Sizing Up Substitutions in a Minibinder for a Response Regulator

Our starting design is a helical minibinder of 64 residues, set against a response regulator from Micrococcaceae.

Target sequence: MRKTAVIIDDDLDVRGLIQGILVNAGLEVHAADSGAAGVEAVRRHGPDIIVLDFGLPDFNGVEAARRIRGFSSAPILMLTGHEDLADTPFAAGIHDLMAKPFSPRELRLRVEKLLSSDEQTGMQPD

Starting binder sequence: MEELEREYEKDREELKKVIETLLKQYPKDTERIWESGPRMIEKELGPYFARLFKEEFKRLREKQ

Backbone model:
Amino acid sequence: MRKTAVIIDDDLDVRGLIQGILVNAGLEVHAADSGAAGVEAVRRHGPDIIVLDFGLPDFNGVEAARRIRGFSSAPILMLTGHEDLADTPFAAGIHDLMAKPFSPRELRLRVEKLLSSDEQTGMQPD
Amino acid sequence: MEELEREYEKDREELKKVIETLLKQYPKDTERIWESGPRMIEKELGPYFARLFKEEFKRLREKQ
């Protein structure tokens, strides 16, 4: 059963980049170009993970996460600018923050880690 | 030292695969991706990857 992701970012190129990374990782990907569209996409598709940009055209990613948490427990990975990382409120059930710039491999590994943590706790790396 | 270089090589290979996927998924957007992609990559992934994006995108596009 293939895992599903929702990407929420208003930049067409950024959405494409992240979609390419996650498709290559074997996920089914749905994308949205605003906070409102993103909240609706999460409601509609019930993804296993949400990749959410802080800078959205209608409201910021923290507000989008707050709205999503009203009906979804899926892990949220928020992407934020380096200068925003220290000042970004860690609230609204955001599971992880990733500073820009990030590598494609780093994004994939972080997503895979969040998906793995959500499924089980029994496999220890020791 | 060797470990760090291997990590960079892994990052390069993953970016190459992403570019291949972008070209397959958005064949009609190739010129847009070429024109806007490097600036976006620099912002999102940093200047090293922006330079690498330009090199690999050009190489892959010319093979087609």

The binder's first helix runs past target G20, I21 and N24 and brings acidic side chains to target R105 and R108. Its second helix lies over target D13, V14 and L17 and reaches K100 and F102, while its third rests against target S103 and P104. Every structure and outcome here is a computed prediction, with no binding experiment behind it. Each round makes substitutions in the binder and compares the result with the incumbent, the best design so far.

Q: In round 1, is E7→L a gain or a loss for binding?

A: A predicted loss. Binder E7, in the first helix, forms a salt bridge with target R105, and the leucine variant cannot be placed reliably on the target. Leucine has no charge to offer the arginine, which may be the reason.

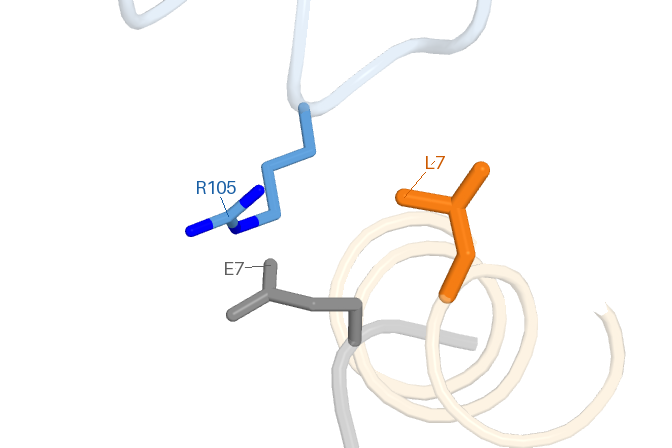
E7→L beside target R105, with the old side chain gray, the new one orange and the target's residues blue. In every panel, a dashed line is a polar contact in that particular model; the description keeps to bonds found in a majority of the models.

Q: How would E14→Q + S36→R change the interaction in round 2?

A: It is predicted to weaken it. Binder E14 lies against target P104 and R105 and pairs with R108, while S36, in the second helix, hydrogen-bonds to target D13. The variant's placement is uncertain. Glutamine gives up a charge and arginine is far bulkier than serine, so either could be responsible.

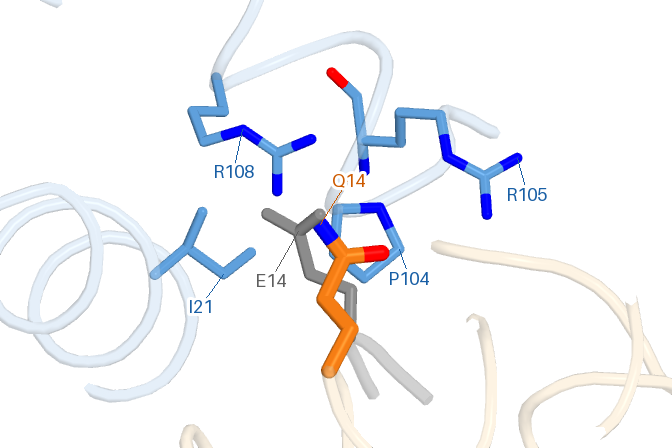
E14→Q with target I21, P104, R105 and R108.

Q: True or false: in round 3, E44→Y + L45→Q would outperform the incumbent.

A: False, it is expected to underperform. In the second helix, binder E44 touches target V14, pairs with K100 and makes a backbone hydrogen bond with F102. Binder L45 nestles among target L17, F102, S103 and P104. No dependable complex emerges, perhaps because the pair removes a salt bridge and puts an amide on a greasy patch.

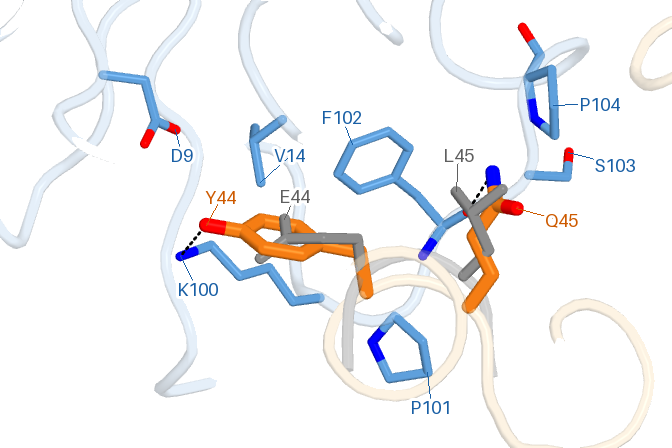
E44→Y + L45→Q with target D9, V14 and K100 through P104.

Q: Does E7→R + K17→R + F49→K, in round 4, count as a gain or a loss?

A: Seemingly a loss, by prediction. Binder E7 pairs with target R105, K17 has a backbone hydrogen bond to target N24, and F49, in the third helix, covers target S103 and P104. The variant finds no settled position. Added positive charge near R105 and a missing ring are plausible causes, but we cannot separate them.

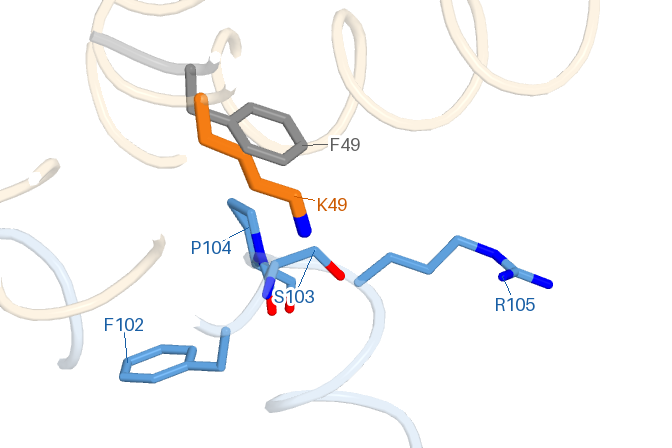
F49→K, laid onto the earlier design's pose, with target F102, S103, P104 and R105.

Q: What would I41→M do to the interaction in round 5?

A: It likely wouldn't change predicted binding. Binder I41, in the second helix, touches target L17, whereas methionine keeps no consistent contact. Elsewhere, contacts come and go: binder I33 reaches target D13, for instance, and binder E14 leaves target P104. These shifts may cancel, and the incumbent stays.

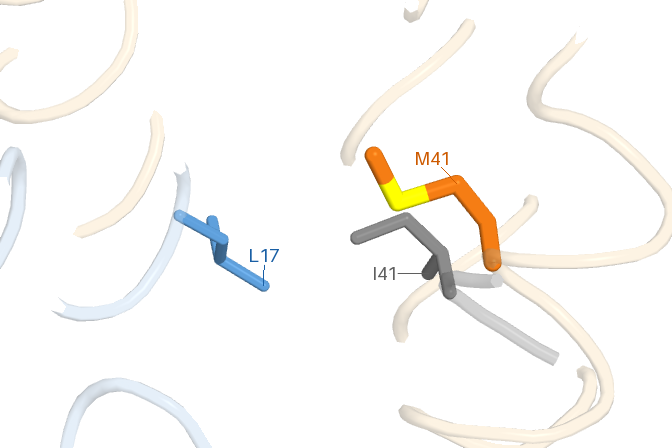
I41→M beside target L17.

Q: True or false: E44→D would beat the incumbent in round 6.

A: False, the two are predicted to roughly tie. Aspartate keeps the contact with target V14, the salt bridge to K100 and the backbone bond to F102, though it sits near the like charge of target D9. The shorter acid apparently does much the same job, and we keep the incumbent.

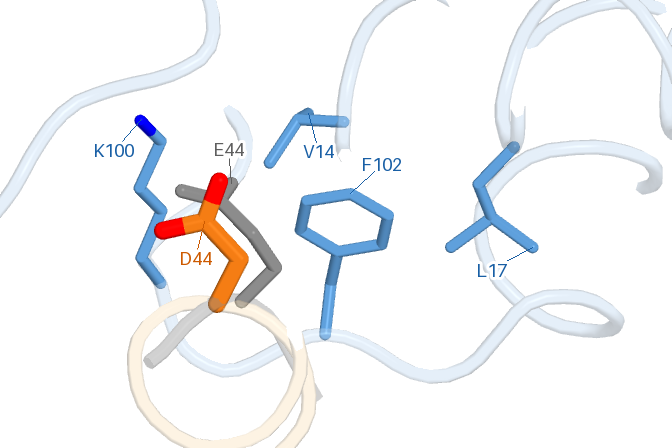
E44→D with target V14, L17, K100 and F102.

Q: Would you call round 7, V18→Q + M40→K + I41→V, a gain or a loss?

A: It is modelled as a loss. Binder V18, in the first helix, touches target I21. Binder M40 spreads over target D13, V14 and L17, and I41 also meets L17. The variant cannot be positioned with any certainty. Together the substitutions may remove too much nonpolar surface, though none is tested alone.

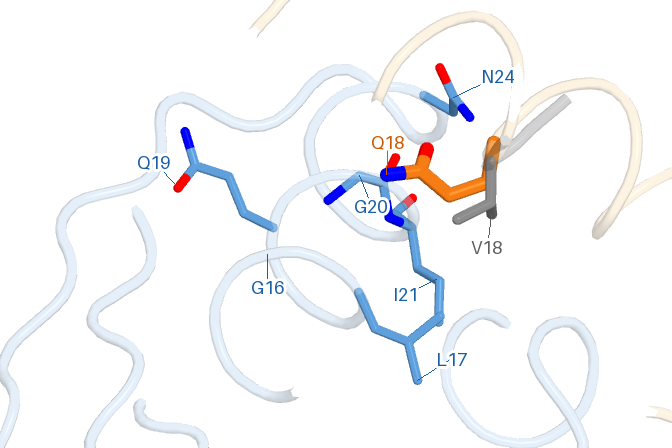
V18→Q, laid onto the earlier design's pose, with target G16, L17, Q19, G20, I21 and N24.

Q: How would the interaction respond to E14→L + V18→Y + F49→T in round 8?

A: It would be expected to weaken. Binder E14 can no longer offer a charge to target R108, a large ring replaces the valine facing target I21, and a small threonine replaces the ring over target P104. The predicted placement is unreliable, and any of the three might be to blame.

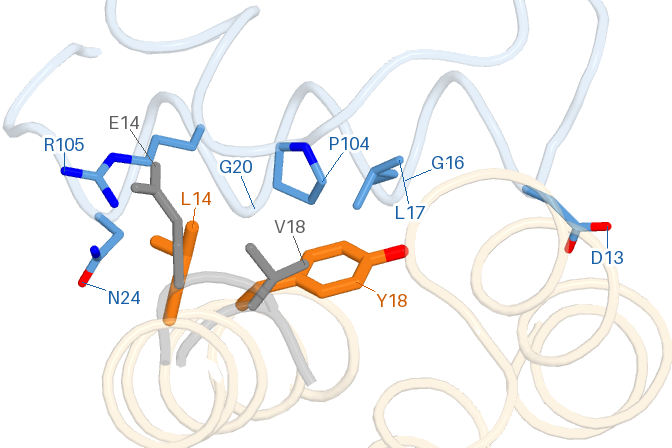
V18→Y + E14→L with target D13, G16, L17, G20, N24, P104 and R105.

Q: True or false: V18→F alone, in round 9, would outperform the incumbent.

A: False, it is predicted to fall behind. Valine fits against target I21, but with phenylalanine no trustworthy complex appears. The helices probably lie too close here for an aromatic ring, which would also fit the tyrosine result.

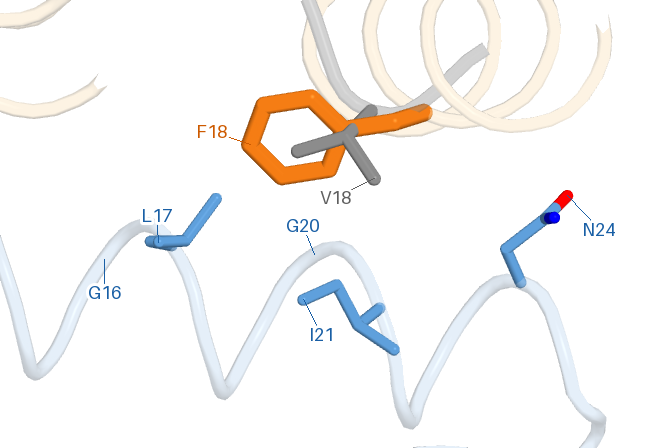
V18→F with target G16, L17, G20, I21 and N24.

Q: Is L22→M + Q25→L + E44→V a gain or a loss in round 10?

A: A predicted gain, and this becomes the incumbent. In the first helix, binder M22 keeps leucine's contact with target G16 and adds L17. Binder L25 settles against target Q19, which glutamine only grazed. Binder V44 gives up the salt bridge but still touches target K100 and V14, and now lies against F102 while keeping the backbone bond. Better nonpolar contact may explain the gain, but the credit belongs to the set.

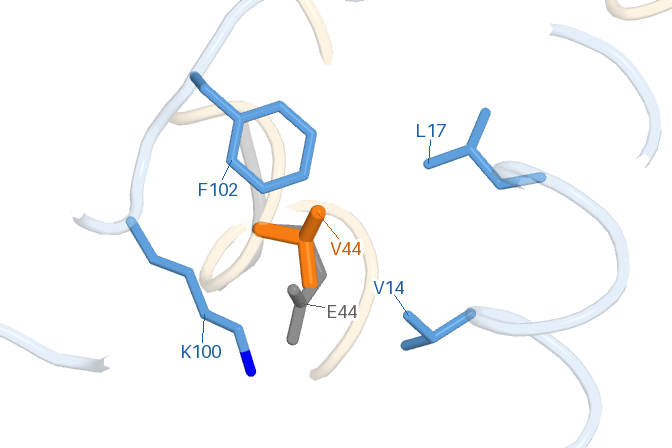
E44→V with target V14, L17, K100 and F102.

Q: In round 11, how would E14→V + L15→I change the interaction?

A: Predicted binding would stay about the same, so neither is kept. Binder V14 retains target P104 but loses R105 and the salt bridge to R108. Binder I15, like leucine, only brushes P104. Meanwhile binder V44 gains target L17 and binder L45 regains target F102, possibly compensating. That salt bridge appears dispensable in this setting.

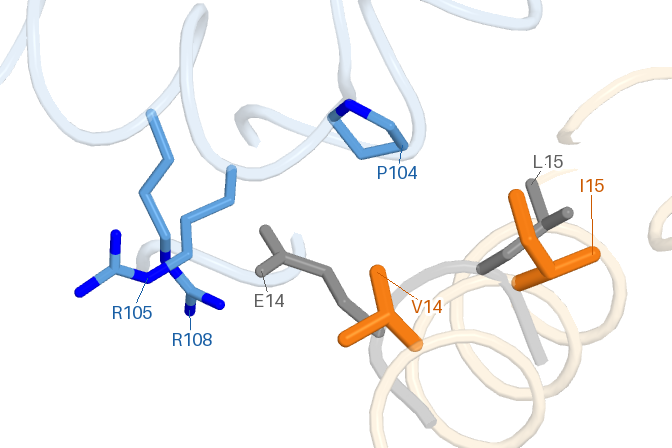
E14→V + L15→I with target P104, R105 and R108.

Q: True or false: V18→Q + V44→E would outperform the incumbent in round 12.

A: True, it is predicted to, and both are carried forward. Binder Q18 lies against target G20 and I21, as valine does in the previous incumbent. Binder E44 restores the salt bridge to target K100, despite the nearby acids D9 and D53. Elsewhere, binder E14 pairs with target R105 and binder L15 reaches target L17. Neither substitution is isolated, but glutamine can evidently fit here despite round 7, and valine at 44 is not essential.

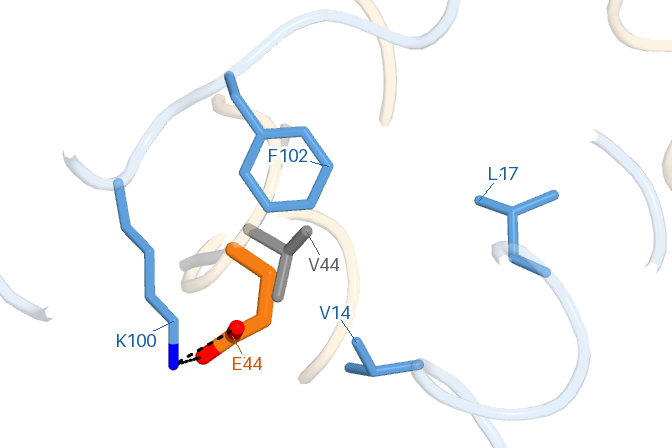
V44→E with target V14, L17, K100 and F102.

Q: What is your view of L15→M in round 13, gain or loss?

A: Seemingly a gain in predicted binding, making it the incumbent. Binder L15, in the first helix, contacts target L17, yet methionine scarcely reaches it, and binder K10 stops pressing against target R105. The contacts do not explain the improvement.

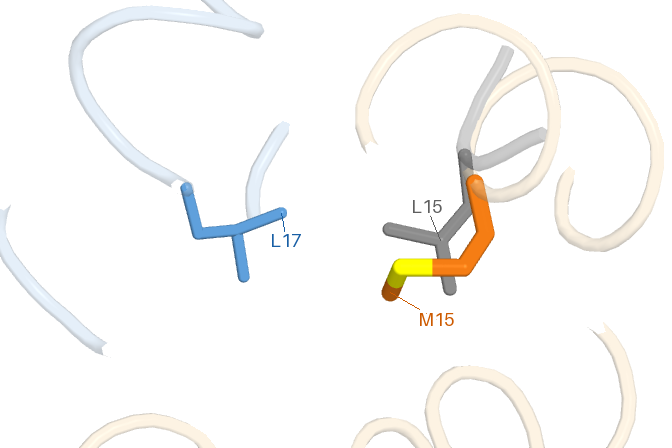
L15→M beside target L17.

Q: How would K43→R affect the interaction in round 14?

A: It is predicted to weaken it greatly. Binder K43, in the second helix, has no lasting target contact, while arginine makes a salt bridge with target D11. However, binder K17 loses its bond to target N24, binder Q18 shifts from target I21 to L17, and binder M22 leaves target D13. The new pairing may come at the price of unseating the first helix.

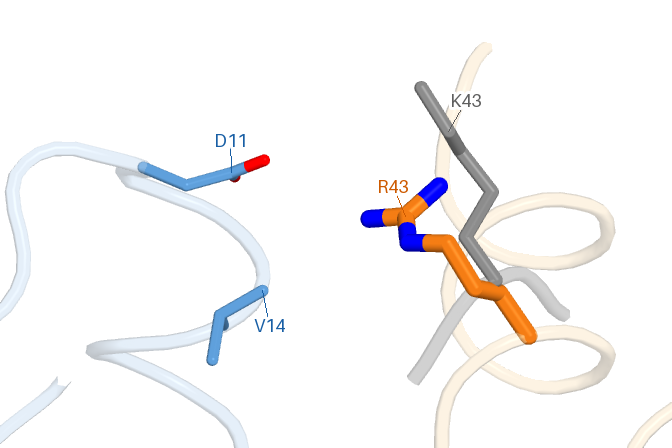
K43→R with target D11 and V14.

Q: True or false: in round 15, Y26→F would outdo the incumbent.

A: False, it is expected to do far worse. Binder Y26, in the loop after the first helix, lies against target L12, G16 and Q19 and hydrogen-bonds to Q19. With phenylalanine the binder has no dependable placement. Only the hydroxyl is removed, which suggests that its hydrogen bond helps anchor the loop.

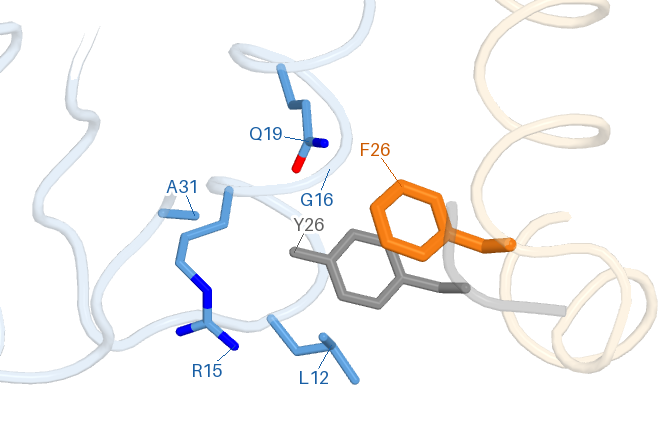
Y26→F with target L12, R15, G16, Q19 and A31.

Q: Is D29→L + R32→E, in round 16, a gain or a loss?

A: A large predicted loss. Binder L29, in the loop, touches target L12 just as aspartate does. Binder E32, in the second helix, skims L12, where arginine skims both L12 and D13. Binder Q18 loses target G20, and binder M40 loses target D13. An added acid near D13 could be unwelcome, but these modest changes hardly explain so large a drop.

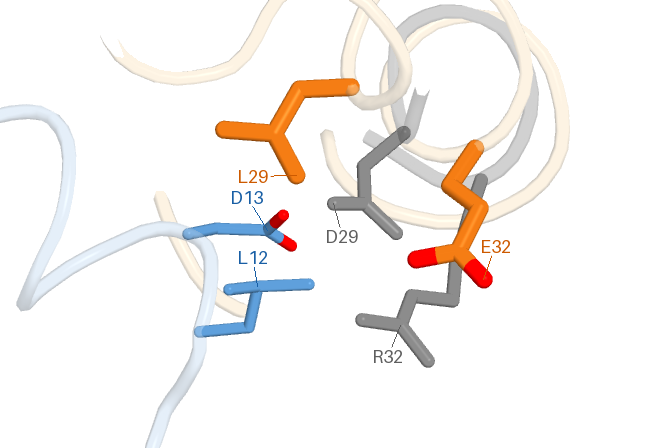
D29→L + R32→E with target L12 and D13.

The best design overall is the round 13 incumbent, carrying L15→M + V18→Q + L22→M + Q25→L, with E44 restored. It is predicted to bind far better than the start, with a confidently modelled interface.

Final binder sequence: MEELEREYEKDREEMKKQIETMLKLYPKDTERIWESGPRMIEKELGPYFARLFKEEFKRLREKQ

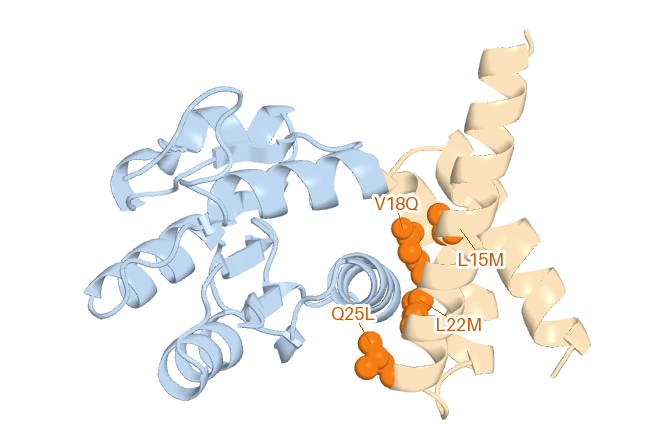
The whole final complex, with the target pale blue, the binder pale orange and the side chains that differ from the start as orange spheres.

So what does this target want? The predictions favor close coverage of its helix from L12 to N24. On the binder, that means tyrosine at 26 to hydrogen-bond with target Q19, and valine or glutamine at 18 against target G20 and I21. Methionine at 22 and leucine at 25 are favored as part of a set, and methionine at 15 helps for reasons unclear. Binder S36 and T21 supply hydrogen bonds to target D13 and N24.

The favored design also keeps nonpolar M40, I41, L45 and F49 over the target surface running from D13, V14 and L17 to F102 and P104, though only I41 is varied alone, with little effect. Binder position 44 bonds through its backbone to target F102 and suits an acid facing K100, although valine is tolerated.

The predictions argue against an aromatic ring at binder position 18, removal of the Y26 hydroxyl, arginine at 43, the pair D29→L + R32→E and, at least in the starting design, leucine in place of E7. They also caution that a new salt bridge need not help if the rest of the interface shifts with it.